# Side-chain changes in a minibinder against a Chryseobacterium YdhG-like protein

The target, a YdhG-like domain-containing protein from Chryseobacterium: MNPIQEYFYRIDEPARSTLLFLRKKILESDPENITETLSFGLPFFKFKKKMLCYLYYSKKHKKHYISFYHGDRLDHPLLISEGRKKFKILLIDENEDLPVELILSLIMEVKKHIKF

The starting design, a helical minibinder of 68 residues: DPELREEFREILELAYSLADEEDPETRRWIRQVVKGATLEDYKELRTDNDPELIPALVRIGRRVAREQ

Structure prediction before any mutation:
């Protein structure tokens, strides 16, 4: 089992299945340009080698979340900054439907702000 | 190296983002990273095969605080 897959399998259900589904959807949305890495023990997604987002767990909210780079350029009621300057997070409720369409639209918006 | 400097900037923003999730003492150490970590600190962090980010940031922050 590769290290990225091992990261997700250490997470208890139902969060594991939710996050594995999210991972799949992110990669499928742009299979030629989006890659995943395990950096600093965290799953990162990159667009043409530039940072898009990462997954982590919030001790404060007791939920997993996806954090979007260039979050200062994103505007949505569910995004939380909490003092972050370049990132905004979206909390993932493991017991609710994952808002895949919203997440993918936010990733598309992040792509617009990436400098090459 | 412009790509390396950009990666360093991204890591500092990541450190700033993650600090809010930590206890006050850990947050204090991570804030020192943002204030005084160097590109060389980042290069060493990158060569570590599997560092856990928070402990690595705390170690750097403690060094920064100790040195100035």
């Amino acid at each position: 089992m590769n290290p990225i897959q091992e990261y997700f399998y250490r997470i208890d259900e139902p969060a594991r299945s939710t996050l594995l589904f999210l991972r799949k959807k992110i990669l499928e949305s742009d299979p030629e340009n989006i890659t995943e890495t395990l950096s600093f023990g965290l799953p990162f997604f990159k667009f043409k080698k530039k940072m898009l987002c990462y997954l982590y767990y919030s001790k404060k909210h007791k939920k997993h979340y996806i954090s979007f780079y260039h979050g200062d350029r994103l505007d949505h009621p569910l995004l939380i900054s909490e003092g972050r300057k370049k990132f905004k997070i979206l909390l993932i409720d493991e017991n609710e439907d994952l808002p895949v369409e919203l997440i993918l639209s936010l990733i598309m918006e992040v792509k617009k702000h990436i400098k090459f | 190296d412009p790509e390396l400097r950009e990666e360093f900037r991204e890591i500092l923003e990541l450190a700033y983002s993650l600090a809010d999730e930590e206890d006050p003492e850990t947050r204090r150490w991570i804030r020192q990273v943002v204030k005084g970590a160097t590109l060389e600190d980042y290069k060493e962090l990158r060569t570590d095969n599997d560092p856990e980010l928070i402990p690595a940031l705390v170690r750097i922050g403690r060094r920064v605080a100790r040195e100035q």

The target site combined strands bearing Phe44, Met51, Tyr54, Tyr56, Tyr69 and Phe87 with loops bearing Phe40 and the basic run Arg84, Lys85 and Lys86. The binder's first helix lay across this surface.

All structures and outcomes were computed rather than measured, with each effect drawn from a comparison of modelled interfaces. Every step altered the working design, meaning the best variant up to that point.

## Step 1: p.Leu53Ile

Binder Leu53, in helix 4, rested against target Phe40. Versus the starting design, the p.Leu53Ile variant was predicted to be an equally good binder, and it was set aside. Ile53 kept that contact, reached target Leu42 and formed a backbone hydrogen bond with Phe40. Either aliphatic isomer apparently suited this patch.

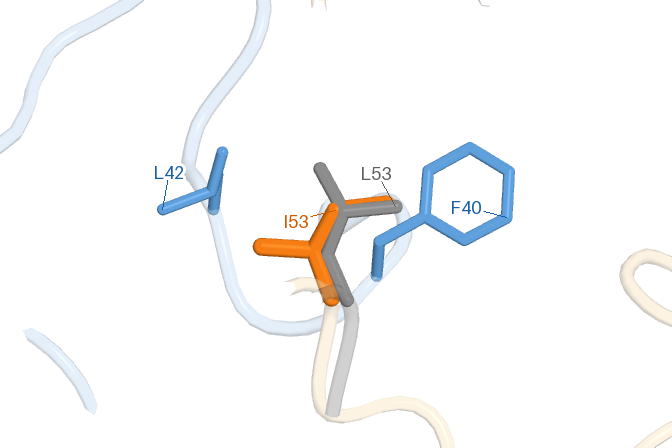
The p.Leu53Ile change, with the old side chain gray, the new one orange, and target Phe40 and Leu42 blue. Here and below, any dashes link polar atoms that lie close in one sampled model; some don't hold up in repeat predictions, and the text doesn't count them.

## Step 2: p.Asp20Glu

Binder Asp20, in helix 1, only grazed target Lys60 and Glu82. Judged against the working design, the variant's modelled hold was firmer, and the change was kept. Glu20 lay against target Glu82, Gly83 and Arg84. Since the charge was the same, the gain probably came from the reach of an extra methylene.

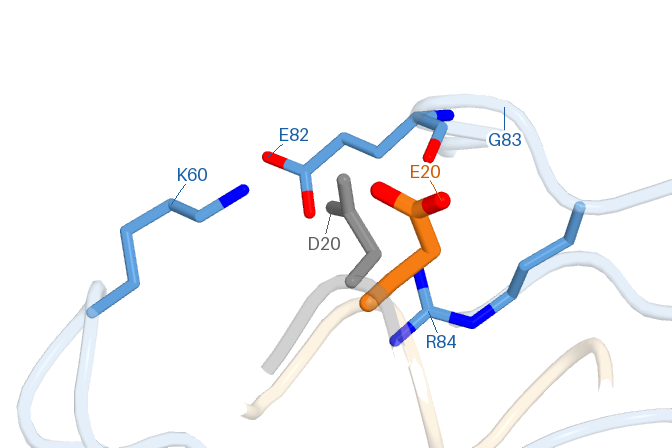
The p.Asp20Glu change beside target Lys60, Glu82, Gly83 and Arg84.

## Step 3: p.Leu14Val and p.Glu21Tyr

In helix 1, binder Leu14 touched target Phe44 and Tyr54. Binder Glu21 contacted target Tyr56 and Tyr65, hydrogen-bonded to Ser58 and the Lys59 backbone, and formed a salt bridge with Arg84, close to the like-charged Glu82.

The prediction flagged a fall in affinity, and both changes were dropped. Val14 added target Met51 and Phe87 to its neighbours, while Tyr21 bonded to the backbone of target Glu82 and Gly83. Losing the salt bridge was a plausible cost, but neither change was tested alone.

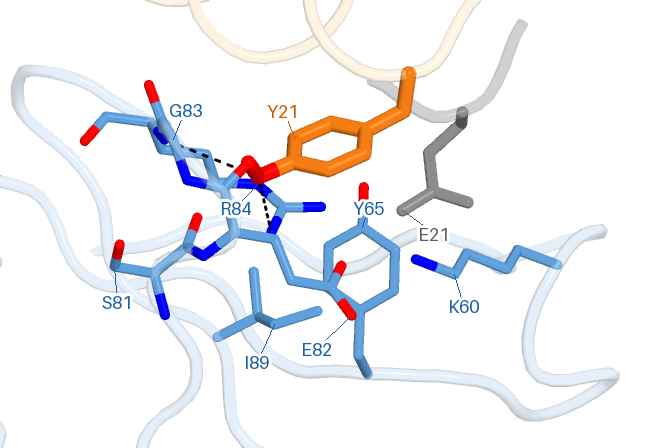
The p.Glu21Tyr change among target Lys60, Tyr65, Ser81, Glu82, Gly83, Arg84 and Ile89.

## Step 4: p.Glu13Asp and p.Leu18Ile

Along helix 1, binder Glu13 met target Tyr69 and Lys86, and binder Leu18 met target Leu42, Tyr54 and Tyr56. Computed affinity following the paired changes turned out higher, and both were carried forward.

Asp13 added a hydrogen bond to target Tyr69, Ile18 retained the tyrosine contacts, and binder Glu10 bonded to the backbone of target Met51. The shorter acid may have placed its carboxylate better, although its contribution could not be separated from that of Ile18.

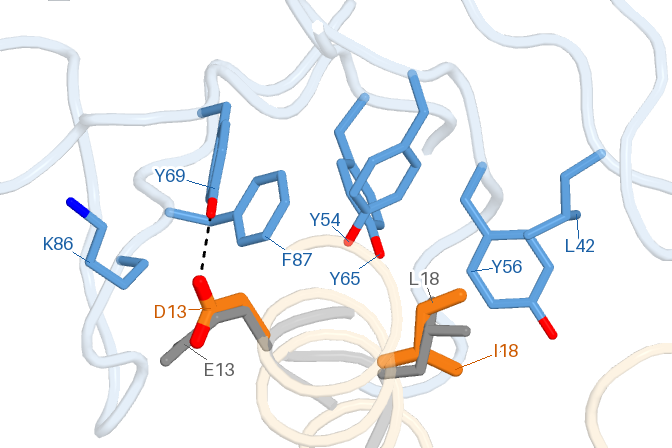
The p.Glu13Asp and p.Leu18Ile changes with target Leu42, Tyr54, Tyr56, Tyr65, Tyr69, Lys86 and Phe87.

## Step 5: p.Val33Ala

Binder Val33, in helix 2, had no persistent contact with the target. The variant showed better predicted binding and became the working design. Ala33 also stayed clear of the target. Elsewhere, binder Leu14 reached target Met51, and binder Glu21 switched its hydrogen bond from target Ser58 to Tyr65 and moved away from Glu82. The effect was presumably indirect, perhaps through altered packing between helices.

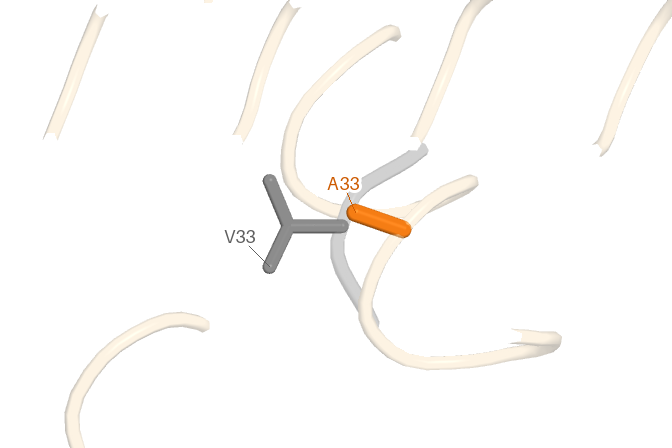
The p.Val33Ala change, with no target residue near enough to draw.

## Step 6: p.Asp13Tyr

Binder Asp13 hydrogen-bonded to target Tyr69 and touched Lys86. In the variant, modelled recognition was poorer than in the working design, so aspartate stayed. Tyr13 spread across target Tyr69, Lys85, Lys86 and Phe87 but lacked the hydrogen bond. Broader contact seemingly could not replace a small acid beside a basic loop.

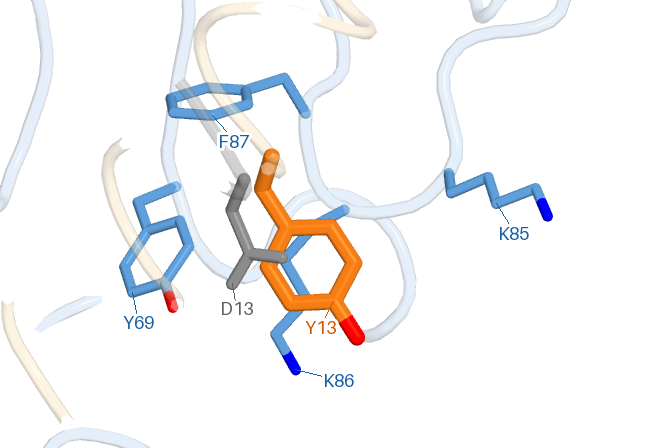
The p.Asp13Tyr change beside target Tyr69, Lys85, Lys86 and Phe87.

## Step 7: p.Ile18Glu

Binder Ile18 now sat against target Phe40, Leu42 and Tyr54. Versus the working design, the variant was expected to bind about equally well, and it was not adopted. Glu18 hydrogen-bonded to target Tyr54 and Tyr65, while binder Ser17 lost its bond to Tyr54. The polar gains may have roughly balanced that loss and the surrendered hydrophobic contacts.

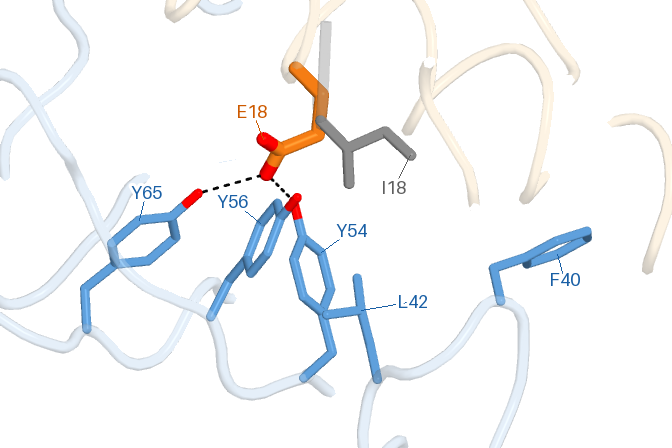
The p.Ile18Glu change among target Phe40, Leu42, Tyr54, Tyr56 and Tyr65.

## Step 8: p.Glu20Pro

Binder Glu20 leaned on target Gly83 and Arg84. Judged against the working design, the variant's predicted hold was looser, and glutamate remained. Pro20 touched target Glu82 and Arg84, but binder Ser17 lost its hydrogen bond to Arg84. Proline lacks an amide hydrogen and may have distorted the end of helix 1.

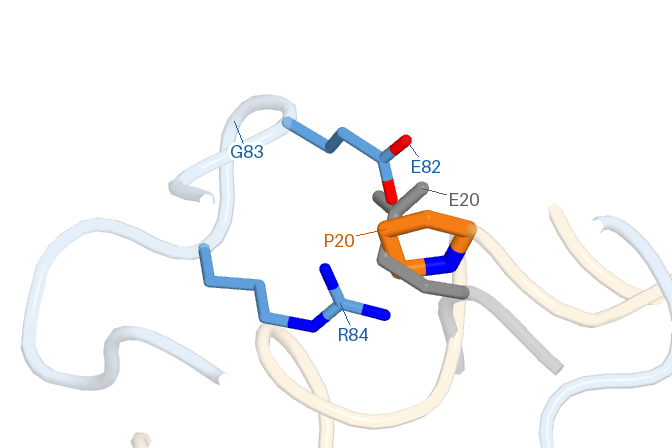
The p.Glu20Pro change beside target Glu82, Gly83 and Arg84.

## Step 9: p.Asp48Leu

Binder Asp48, in the loop before helix 4, merely brushed target Leu38 and Ser39. The prediction flagged a rise in affinity, and the change was kept. Leu48 found no lasting partner on the target, but binder Asp50 settled against target Phe40 and Gly41 and bonded to the Gly41 backbone. The altered loop probably helped by repositioning this neighbour.

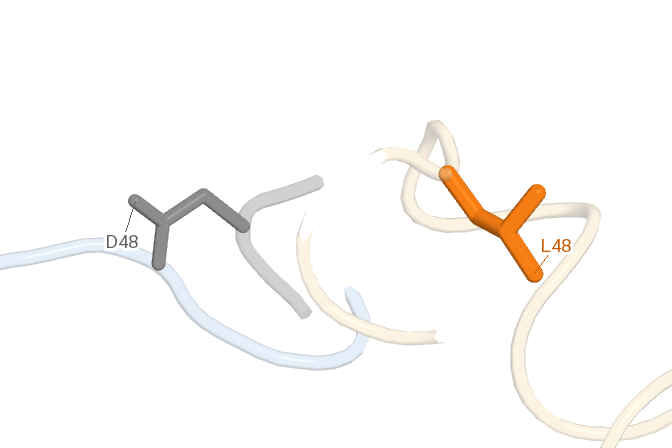
The p.Asp48Leu change, with the old binder overlaid on the new pose and no target residue near enough to draw.

## Step 10: p.Ile11Phe

Binder Ile11, in helix 1, contacted target Phe40. Computed affinity following p.Ile11Phe turned out higher, and phenylalanine joined the working design. Phe11 had the same partner, so a broader fit between aromatic rings was the likely benefit. It came despite lost hydrogen bonds from binder Ser17 to target Arg84 and from binder Asp50 to the target's Phe40 backbone.

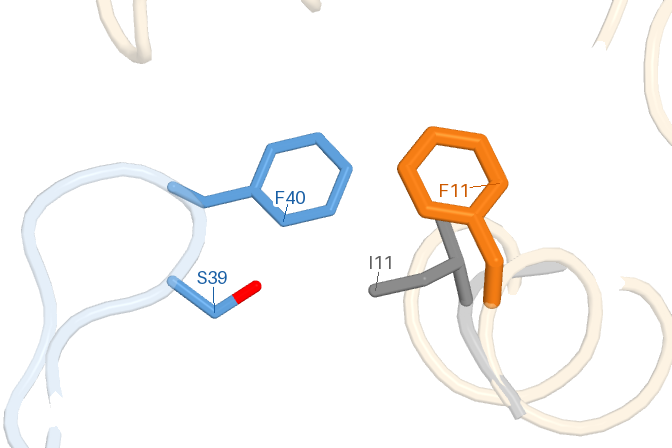
The p.Ile11Phe change beside target Ser39 and Phe40.

## Step 11: p.Glu10Val

Binder Glu10, in helix 1, lay along target Met51 and Tyr69. The variant showed poorer predicted binding and was discarded. Val10 kept those partners, but binder Leu14 parted from target Met51, and binder Ile18 from target Phe40 and Leu42. A flexible acid may have suited this position, near target Lys50, better than a branched hydrophobic group.

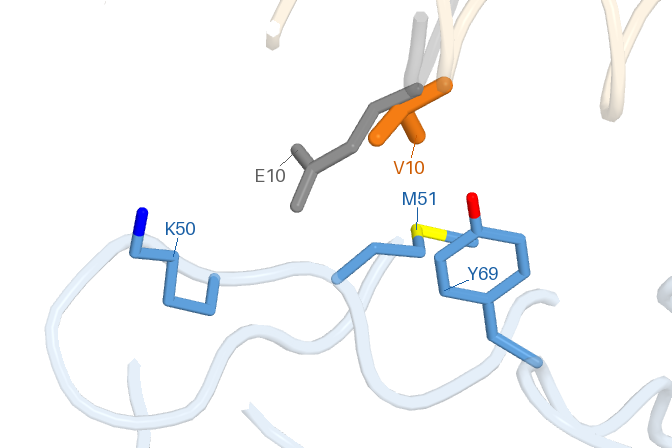
The p.Glu10Val change beside target Lys50, Met51 and Tyr69.

## Step 12: p.Leu14Phe

Binder Leu14 nestled among target Phe40, Phe44, Met51, Tyr54 and Phe87. In the variant, modelled recognition was about equal to that of the working design, and leucine stayed. Phe14 exchanged target Met51 for Leu42 and kept the aromatic partners. The pocket appeared to accept a larger hydrophobic residue without rewarding it.

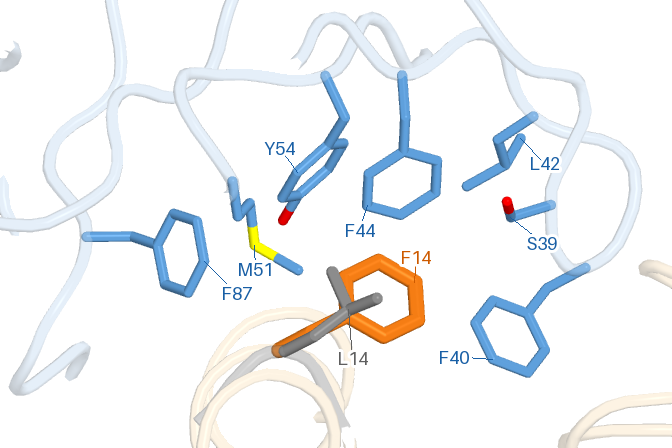
The p.Leu14Phe change among target Ser39, Phe40, Leu42, Phe44, Met51, Tyr54 and Phe87.

## Step 13: p.Glu10Trp

Binder Glu10, still against target Met51 and Tyr69, was replaced by tryptophan. Versus the working design, this variant was predicted to be the weaker binder and was dropped. Trp10 additionally reached target Phe44, yet binder Leu14 and Ile18 lost the same contacts as with valine. That both small and large replacements fared worse suggested a preference for glutamate's charge or flexibility.

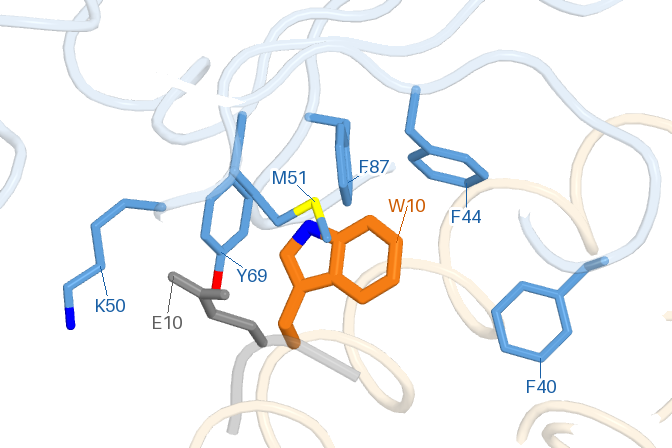
The p.Glu10Trp change among target Phe40, Phe44, Lys50, Met51, Tyr69 and Phe87.

## Step 14: p.Phe11Val and p.Asp13Glu

Binder Phe11 met target Phe40, while binder Asp13 bonded to target Tyr69 and touched Lys86. Judged against the working design, the variant's computed hold was looser, and neither change was retained. Val11 and Glu13 preserved those contacts, including the hydrogen bond. Reduced coverage of Phe40 would agree with step 10, but the longer acid could also have contributed.

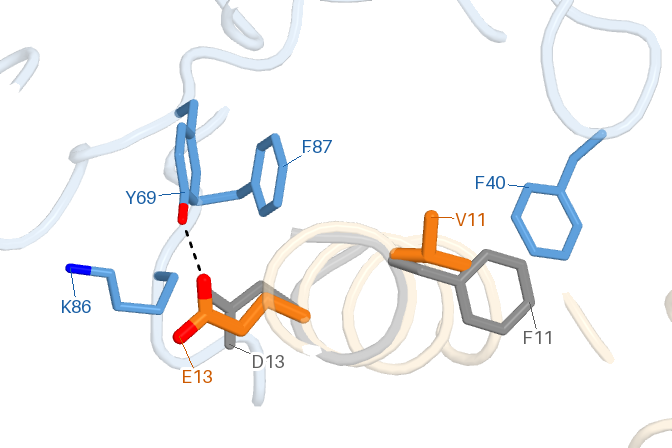
The p.Phe11Val and p.Asp13Glu changes with target Phe40, Tyr69, Lys86 and Phe87.

## Step 15: p.Arg9Glu

Binder Arg9, in helix 1, made only glancing contact with target Tyr69. The prediction flagged a drop in affinity, so arginine remained. Glu9 was just as peripheral, and its own contacts did not explain the result. Binder Leu14 and Ile18 lost some packing, possibly because the charge reversal unsettled an already acidic helix.

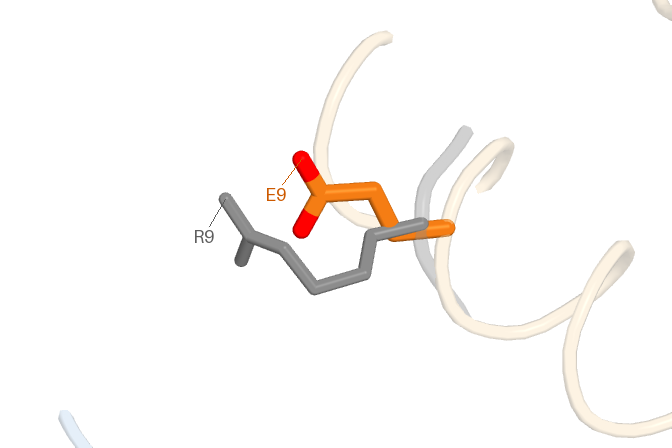
The p.Arg9Glu change, with no target residue close enough to show.

## Step 16: p.Asp50Glu

Binder Asp50, in helix 4, touched target Ser39, Phe40 and Gly41 and bonded to the Gly41 backbone. Modelled affinity following the change turned out essentially unchanged, and aspartate stayed. Glu50 hydrogen-bonded to target Tyr56 and, backbone to backbone, to Phe40. One set of interactions apparently replaced another of similar worth.

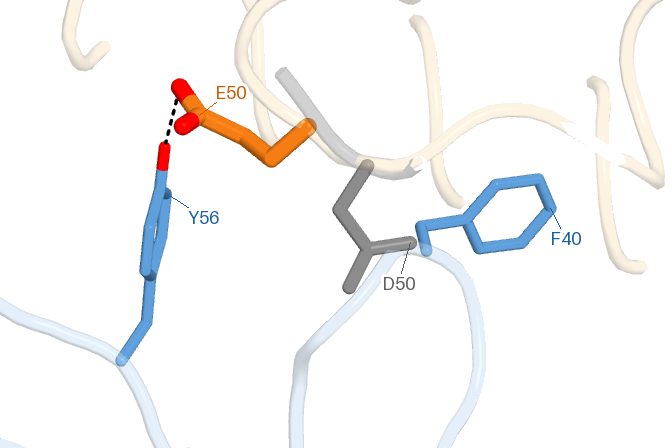
The p.Asp50Glu change beside target Phe40 and Tyr56, with the old binder overlaid on the new pose.

## Step 17: p.Ser17Tyr

Binder Ser17, in helix 1, hydrogen-bonded to target Tyr54 and fitted against Arg84 and Phe87. The variant showed far poorer predicted binding and was rejected. It could not be placed reliably on the target, so no new contacts could be assigned. Most likely, the ring was too large for the space that serine occupied.

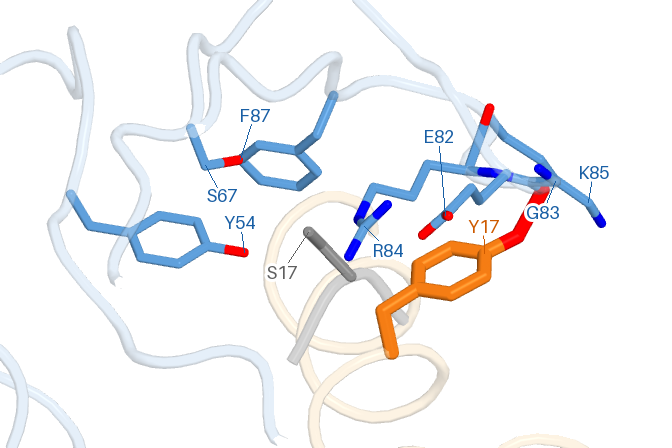
The p.Ser17Tyr change among target Tyr54, Ser67, Glu82, Gly83, Arg84, Lys85 and Phe87.

## The resulting design

The best design of the series: DPELREEFREFLDLAYSIAEEEDPETRRWIRQAVKGATLEDYKELRTLNDPELIPALVRIGRRVAREQ

It carried p.Ile11Phe, p.Glu13Asp, p.Leu18Ile, p.Asp20Glu, p.Val33Ala and p.Asp48Leu. Its predicted binding was far better than that of the starting design, and its interface was modelled with confidence.

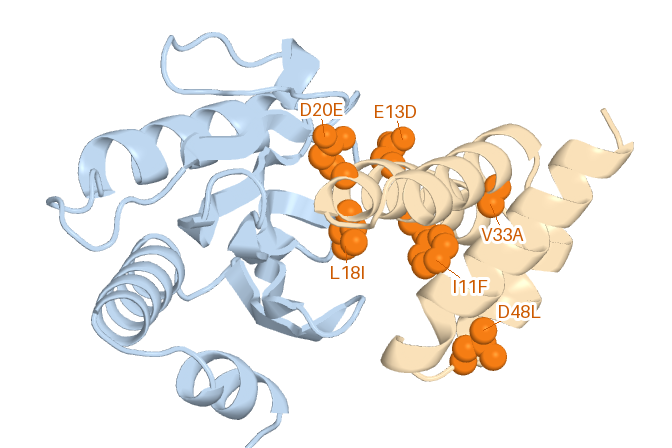
The whole final complex, with the target pale blue, the binder pale orange and side chains that differ from the start as orange spheres.

## What the predictions favored

The predictions favored a hydrophobic centre on helix 1. This meant an aromatic ring at binder position 11 against target Phe40, and leucine or phenylalanine at 14 in the pocket of target Phe44, Tyr54 and Phe87. Position 18 accepted either isoleucine or a hydrogen-bonding glutamate. From helix 4, binder Leu53, Ile54 and Leu57 also gathered around target Phe40, with either acid serving at 50.

Around that centre they favored polar binder residues: a small serine at 17 by target Tyr54, glutamate at 10 and aspartate at 13 by target Tyr69, and glutamates at 20 and 21 by target Arg84. Away from direct contact, they preferred binder Ala33 and Leu48.

They disfavored tyrosine at binder position 17 most strongly, along with proline at 20, charge reversal at 9, and hydrophobic or aromatic replacements for the acids at 10 and 13. Valine at 11 or 14 and tyrosine at 21 were also suspect, though each was tested only in a pair. Touching more of the target did not by itself improve predicted binding.